# Mutating a minibinder against peptide-methionine (R)-S-oxide reductase

The target was peptide-methionine (R)-S-oxide reductase from Opitutae.

Target sequence: MEEKPSAPEEVSAPEKLEESDWKERLTPEQYRILRQAGTERPNGDVYHQFKDQGAGKYFCAGCGTMLFSSEHKFDSRCGWPSFWDPAAIDSIETRTDMSLGMKRVEVVCANCKGHLGHLFEGEGFDTPTDQRFCINGTVLTFVPDEK

Starting binder sequence: QSEDERRKLEIIARIIKRYEKRVKRLVKEGKLSKPFKSRFLNEPGETLSYAKDMPAEEMEEYLEKTLEEILKKKKNQ

Modelled complex:
């Protein structure tokens, strides 16, 4: 009997966890992305799984905060999960990222400050915001909506 | 900045500048519509997000191959 996915328990004080705690909680790839600002392979299994998922909510795999909703999901064909808006305005934070001589907008979880991906704007997508939150699916936990 | 980081920045600057010139030329020639210009110009940032921790030589090869493939693929849309 398969257990139904449920909303993860939120970590209330993530700033008190040490990196060794994060390494224990997270898979190696989740740790590399959330804690070390890595990026998953484009057009991989995670991206294809993302496209097959239906209605539901996306939670931070590190701390359990709700970050995105399937209602904001769209197919950008860029090889990574894409959303045109967060689930709530204060669920994520953005930061200017000047690494490697490029200006980009980093997206992090507002609770645990884990790296999620980057934000792009003005690309001409037919969405309400024309924003693309380009997110690593490896660091999201999908919980389907109840029927 | 380390010497390795400086080397990577030089590689990135060269490859990205060449790529951006190609995108702008395609728009000017009417082979790429203006709404798609932003998508193409954002591709190096996405590609680099994945490649940034590779050794410099591997990163260079990956960037050149990937950006060429992306430009060819998206031009045909």
């Amino acid at each position: 009997m398969e257990e139904k996915p449920s909303a993860p328990e939120e970590v209330s004080a993530p700033e008190k966890l040490e990196e060794s705690d994060w390494k224990e909680r997270l898979t190696p790839e989740q740790y590399r992305i959330l804690r070390q600002a890595g990026t998953e392979r484009p057009n991989g299994d995670v991206y294809h799984q993302f496209k097959d998922q239906g209605a539901g909510k996306y939670f931070c795999a590190g701390c359990g905060t709700m970050l995105f909703s399937s209602e904001h999901k769209f197919d950008s064909r860029c090889g990574w999960p894409s959303f045109w808006d967060p689930a709530a305005i204060d669920s994520i934070e953005t930061r200017t990222d000047m690494s490697l001589g490029m200006k980009r907008v980093e997206v992090v979880c507002a609770n645990c400050k884990g790296h999620l991906g980057h934000l792009f704007e003005g690309e001409g997508f037919d969405t309400p915001t024309d924003q693309r939150f380009c997110i690593n699916g490896t660091v999201l936990t999908f919980v389907p909506d109840e029927k | 900045q380390s010497e390795d980081e400086r080397r990577k920045l030089e590689i990135i600057a060269r490859i990205i500048k060449r790529y951006e010139k190609r995108v702008k030329r395609l728009v000017k020639e009417g082979k790429l519509s203006k709404p798609f210009k932003s998508r193409f110009l954002n591709e190096p940032g996405e590609t680099l997000s994945y490649a940034k921790d590779m050794p410099a030589e591997e990163m260079e090869e990956y960037l050149e191959k990937t950006l060429e493939e992306i430009l060819k693929k998206k031009k045909n849309q």

Nothing here was measured; every structure and outcome is a computed prediction.

## I12L/E46D/K74Y

In the starting binder, E46 on helix 2 lay against target W80 and F120 and formed a salt bridge with R132. I12 on helix 1 grazed target L100, and K74 on helix 3 grazed target R77 and C78. The predicted effect of I12L/E46D/K74Y on binding was unfavorable. D46 kept the same partners, L12 settled against L100, and Y74 made no lasting contact. These contacts did not explain the loss.

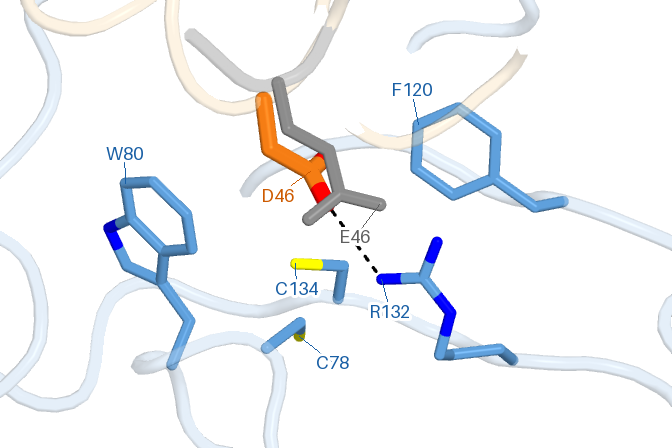
E46D near target C78, W80, F120, R132 and C134, with the old side chain gray, the new one orange and target residues blue. In every panel, a dashed line is a polar contact in that particular model; the text counts only contacts that most of the models share.

## L9Y/E43D

Binder L9 rested on target L100, while E43 brushed target C78. The predicted outcome of L9Y/E43D was a loss of affinity. Both contacts persisted, but binder S49 and K52 lost hydrogen bonds to target T39 and A37, and binder L48 left target M102. Helix 2 may have shifted.

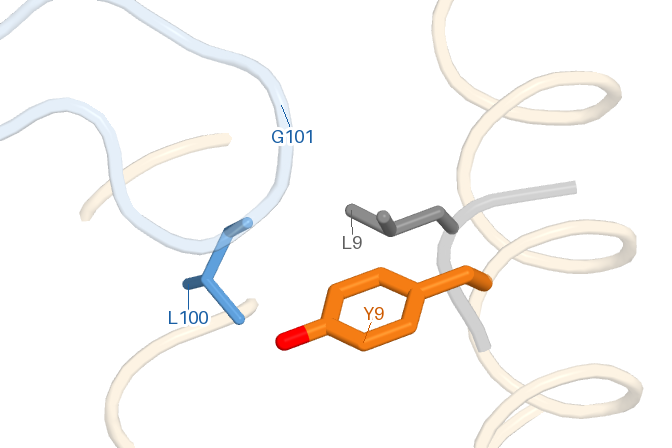
L9Y beside target L100 and G101.

## E46K

This candidate reversed the charge of binder E46, the partner of target W80, F120 and R132. Modelled binding was greatly diminished. No reliable complex emerged, plausibly because lysine was repelled by target R132 and R104.

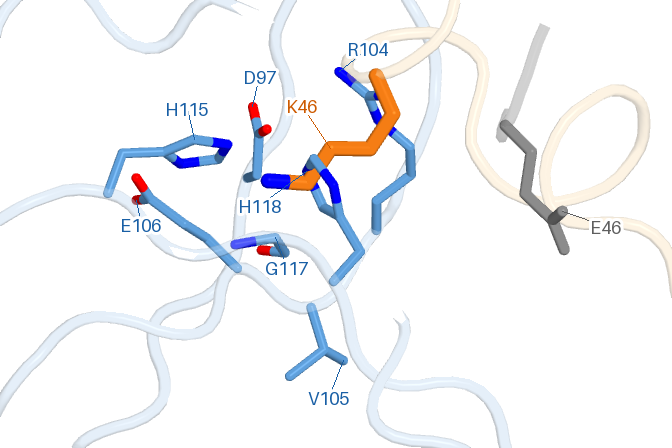
E46K laid onto the parent's pose, with target D97, R104, V105, E106, H115, G117 and H118.

## I12M

Binder I12 only just reached target L100. With I12M, the computed binding outlook was positive, and the candidate became the parent. M12 packed against L100, perhaps because its flexible, unbranched chain reached farther. Binder E46 also gained packing and a hydrogen bond with target H118.

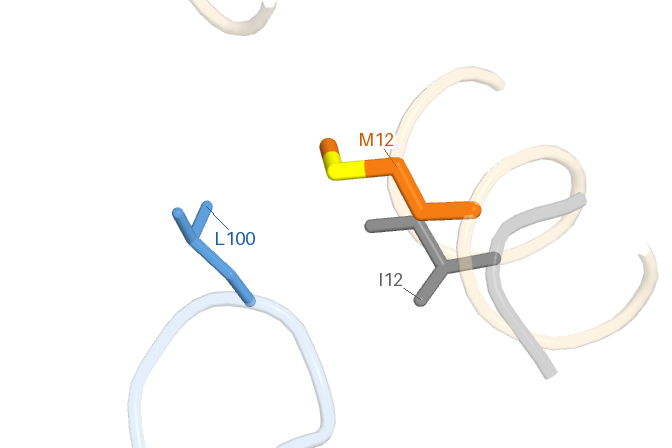
I12M beside target L100.

## R39N/K52W

On helix 2, binder R39 hydrogen-bonded to the backbone of target E123 and G124 and lay against E123 and F125. Binder K52 bonded to the backbone of target A37 and touched L100. R39N/K52W weakened predicted binding. N39 had no stable partner, and W52 kept only L100. Losing backbone hydrogen bonds at both positions probably contributed.

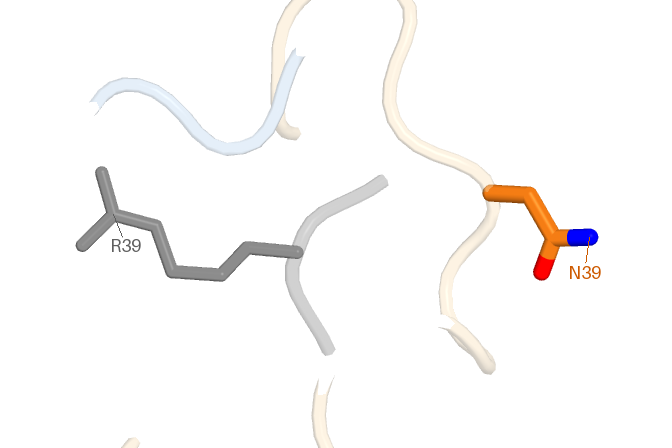
R39N with the parent laid onto the new pose and no target residue close enough to draw.

## D53E

D53, in a binder loop, formed a salt bridge with target R32. The computed effect of D53E was strongly unfavorable. The bridge survived, but binder L9 and K52 lost packing with target L100, as did binder L48 with target M102. In this parent, accommodating the longer acid may have displaced neighboring contacts.

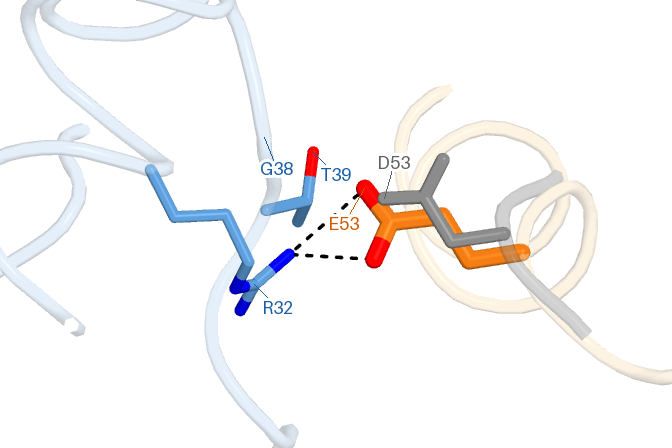
D53E with target R32, G38 and T39.

## P35H

Binder P35 on helix 2 skimmed target E123. For P35H, the prediction was essentially no change in affinity, and the parent stayed. H35 only brushed target E123 and G124, suggesting a tolerant position at the rim.

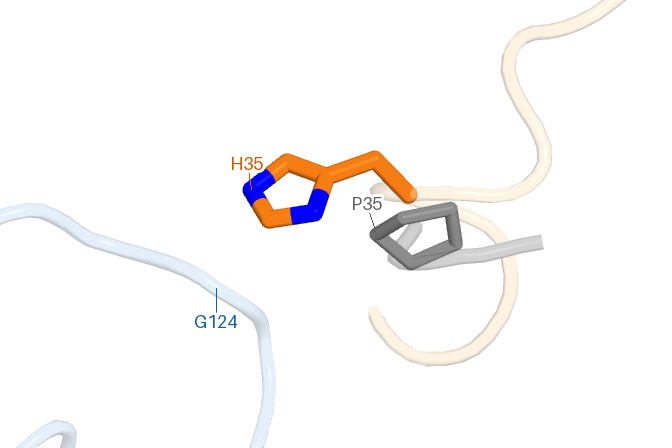
P35H beside target G124.

## S38Q/L48W/D53A

Binder S38 grazed target G122 and E123, L48 sat against target L100 and M102, and D53 paired with target R32. S38Q/L48W/D53A sharply diminished modelled binding. Q38 packed against E123 and W48 kept both partners, but A53 could not form the salt bridge. That loss or the bulk of tryptophan might have been responsible; the effects were not separated.

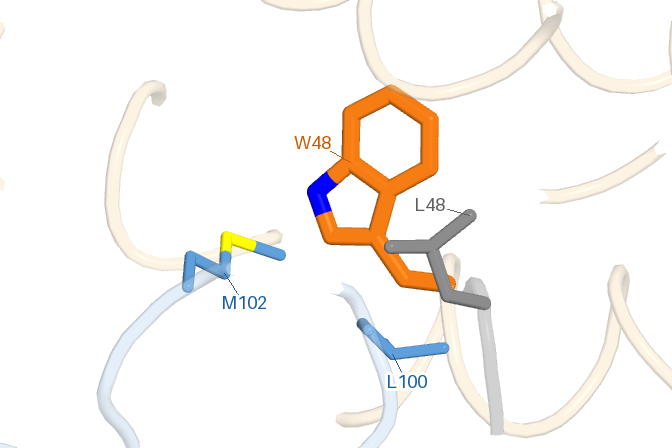
L48W with target L100 and M102.

## L48E/S49T/K52M

Binder L48 covered target L100 and M102, S49 touched target T39 and hydrogen-bonded to R104, and K52 engaged target A37 and L100. The computed outlook for L48E/S49T/K52M was strongly negative. The binder could not be placed reliably. Putting a charge against a hydrophobic patch and removing lysine's hydrogen-bond donor were both plausible costs.

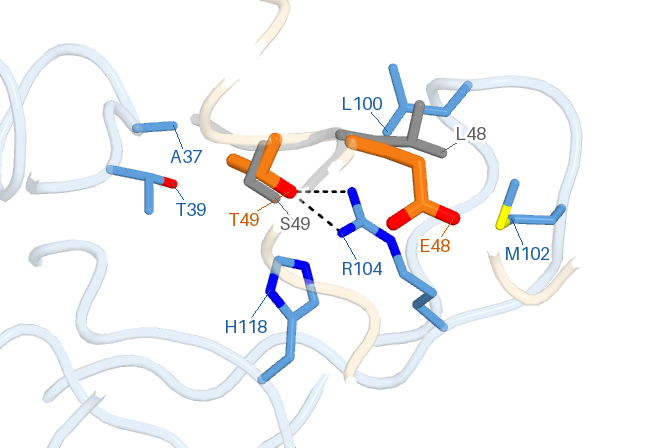
S49T and L48E with target A37, T39, L100, M102, R104 and H118.

## F36L/T47I/S49D

Along helix 2, binder F36 and T47 made glancing contact with target E123 and W80, respectively, while S49 met target T39 and R104. F36L/T47I/S49D strengthened predicted binding and became the parent, retaining M12.

I47 packed against W80, D49 kept T39 and formed a salt bridge with R104, and L36 had no lasting contact. Binder E46 also paired with R104, although binder D53 lost its bridge to target R32. A nonpolar group on the tryptophan and another acid by the arginine were both likely benefits, but neither was isolated.

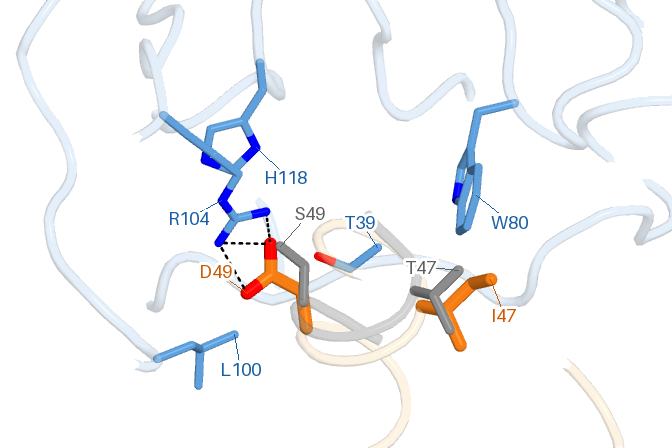
S49D and T47I with target T39, W80, L100, R104 and H118.

## E46D

Binder E46 now touched target W80, H118 and F120, with a salt bridge to R104 and a hydrogen bond to H118. The predicted effect of E46D alone was negligible, and it was not kept. D46 retained W80 and the polar bonds but gave up packing with H118 and F120, while binder D53 regained target R32. Charge apparently mattered more than length in this parent.

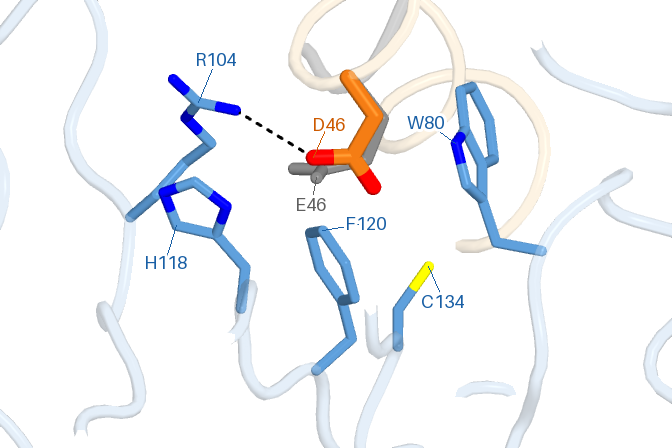
E46D with target W80, R104, H118, F120 and C134.

## Y62L

Binder Y62 on helix 3 lightly touched target P42. The predicted outcome of Y62L was lower affinity. L62 made no stable contact, and binder I47 lost its packing with target W80. The tyrosine may have supported the binding helix indirectly.

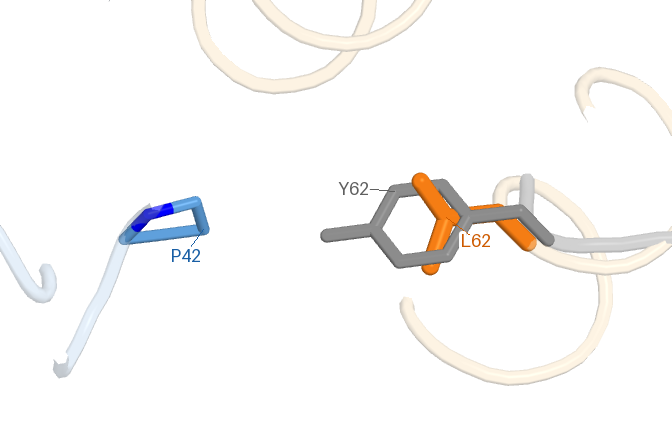
Y62L beside target P42.

## P35L/L48F/K74E

This candidate altered marginal contacts: binder P35 with target E123, L48 with target L100 and M102, and K74 with target C78. Modelled binding was largely unaffected, and the parent stayed. L35 and F48 remained peripheral, and E74 had no steady partner. Binder I16 gained packing with target M102 while S38 lost it with target E123, possibly an even trade.

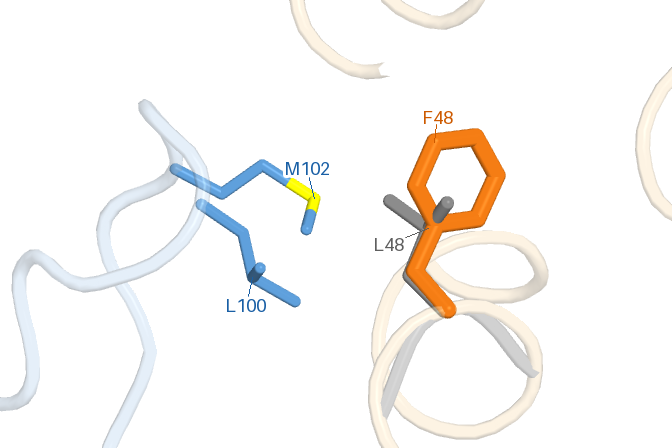
L48F with target L100 and M102.

## R39T/I47K/Y50W

Binder R39 held the target loop at E123 to F125, and I47 rested on target W80. Binder Y50 lay along target T39 to P42, hydrogen-bonding to R41. The computed outlook for R39T/I47K/Y50W was very poor. No dependable binding arrangement was found, perhaps because several anchors were disturbed together.

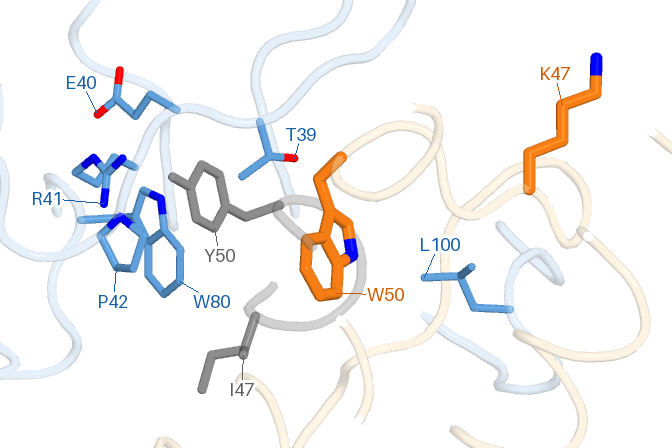
Y50W and I47K laid onto the parent's pose, with target T39, E40, R41, P42, W80 and L100.

## P35H/L48I

Binder P35 still grazed target E123, and L48 scarcely reached target L100 and M102. P35H/L48I strengthened predicted binding and became the parent. I48 packed against L100, while H35 stayed peripheral. Binder I16 engaged target M102, and S38 traded packing with target E123 for a hydrogen bond to the G122 backbone. Since P35H had been neutral in an earlier parent, a better fit of isoleucine seemed the likelier cause, though L48I was not tried alone.

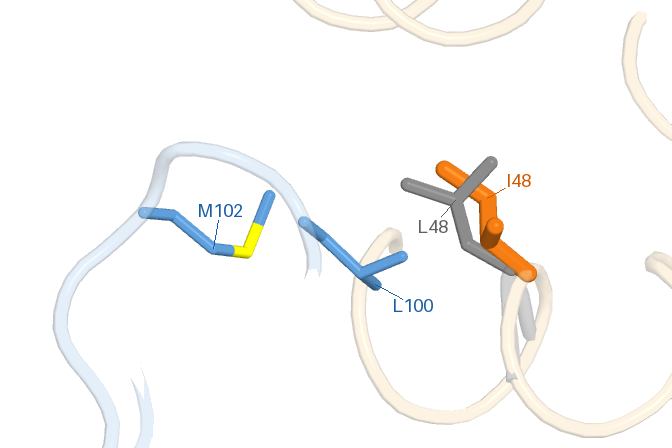
L48I with target L100 and M102.

## R39E

Binder R39 packed against target E123 and F125 and bonded to the backbone of E123 and G124. The predicted effect of R39E was unfavorable. E39 kept the packing but lost the hydrogen bonds. A carboxylate cannot donate to backbone carbonyls, which probably explained the loss, perhaps along with repulsion from E123.

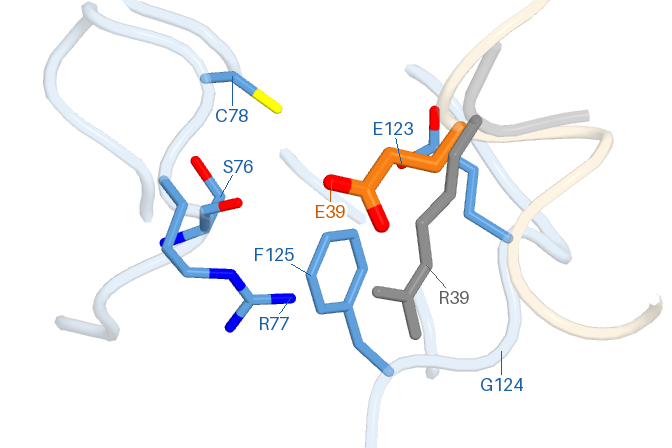
R39E with target S76, R77, C78, E123, G124 and F125.

## E43I/D53E

Binder E43 brushed target C78, and D53 again paired with target R32 in this parent. For E43I/D53E, predicted affinity was about unchanged, and neither mutation was kept. I43 had no lasting contact, and E53 preserved the bridge. This time no packing was lost elsewhere, so the cost of D53E seemed to depend on the surrounding sequence.

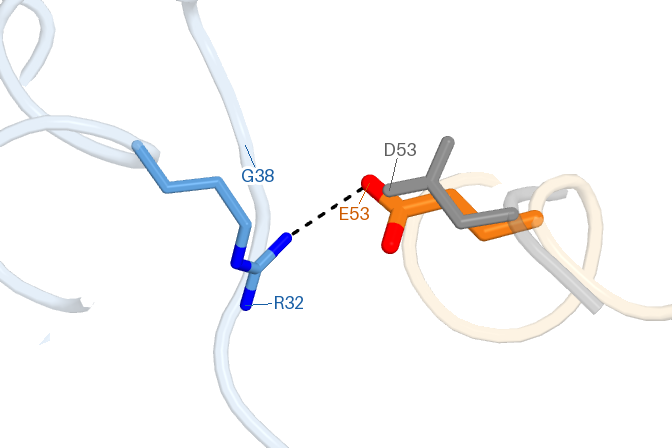
D53E with target R32 and G38.

## D49T/Y62L

Binder D49 touched target T39 and paired with R104, while Y62 grazed target P42. D49T/Y62L greatly diminished modelled binding. T49 kept T39 but only hydrogen-bonded to R104, and L62 had no stable partner. Binder E46 also lost its R104 bridge and its packing with target F120. Y62L alone had cost less in an earlier parent, suggesting that the charge at position 49 mattered.

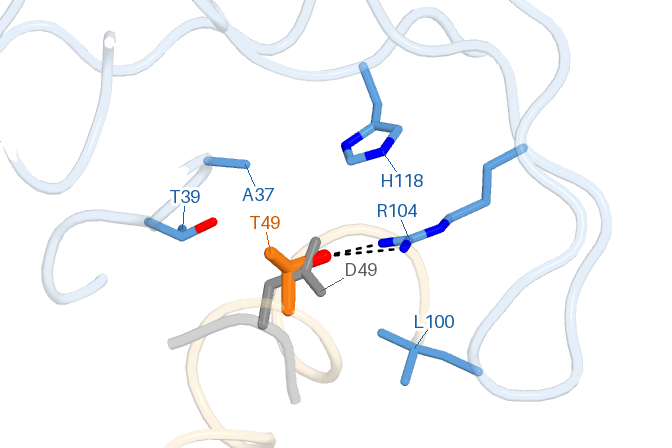
D49T with target A37, T39, L100, R104 and H118.

## What this target wants from a binder

The best design was I12M/P35H/F36L/T47I/L48I/S49D, with a confidently modelled interface and far better predicted binding than the start.

Final sequence: QSEDERRKLEIMARIIKRYEKRVKRLVKEGKLSKHLKSRFLNEPGEIIDYAKDMPAEEMEEYLEKTLEEILKKKKNQ

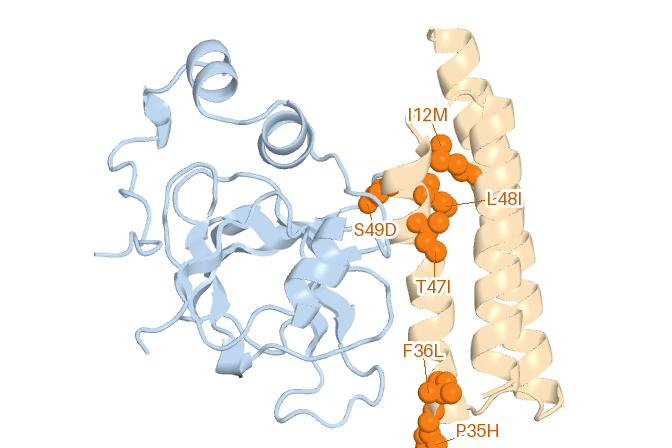
The final complex, with the target pale blue, the binder pale orange and side chains that differ from the start as orange spheres.

Binder helix 2 carried most of the interface. The predictions favored acids at positions 46 and 49 facing target R104, with E46 also reaching target W80, H118 and F120. On either side, the best design kept R39 as a hydrogen-bond donor to the target backbone at E123 and G124, and Y50 as an aromatic surface along target T39 to P42. Binder S38, N42 and the G45 backbone added hydrogen bonds, and D53 paired with target R32.

The favored designs also placed medium-sized hydrophobic residues on the target's nonpolar patches: I47 on W80, I48 on L100 and I16 on M102. Methionine was preferred at binder position 12, although its L100 contact was not prominent in the final complex.

The predictions argued against reversing the charge at binder position 39 or 46, and against replacing Y62 with leucine despite its slight contact. Charges at 47 or 48, threonine at 49, and removal of K52 or the acid at 53 appeared only in unfavorable combinations, so those warnings were less certain. Even the conservative D53E was costly in one parent and tolerated alongside E43I in another.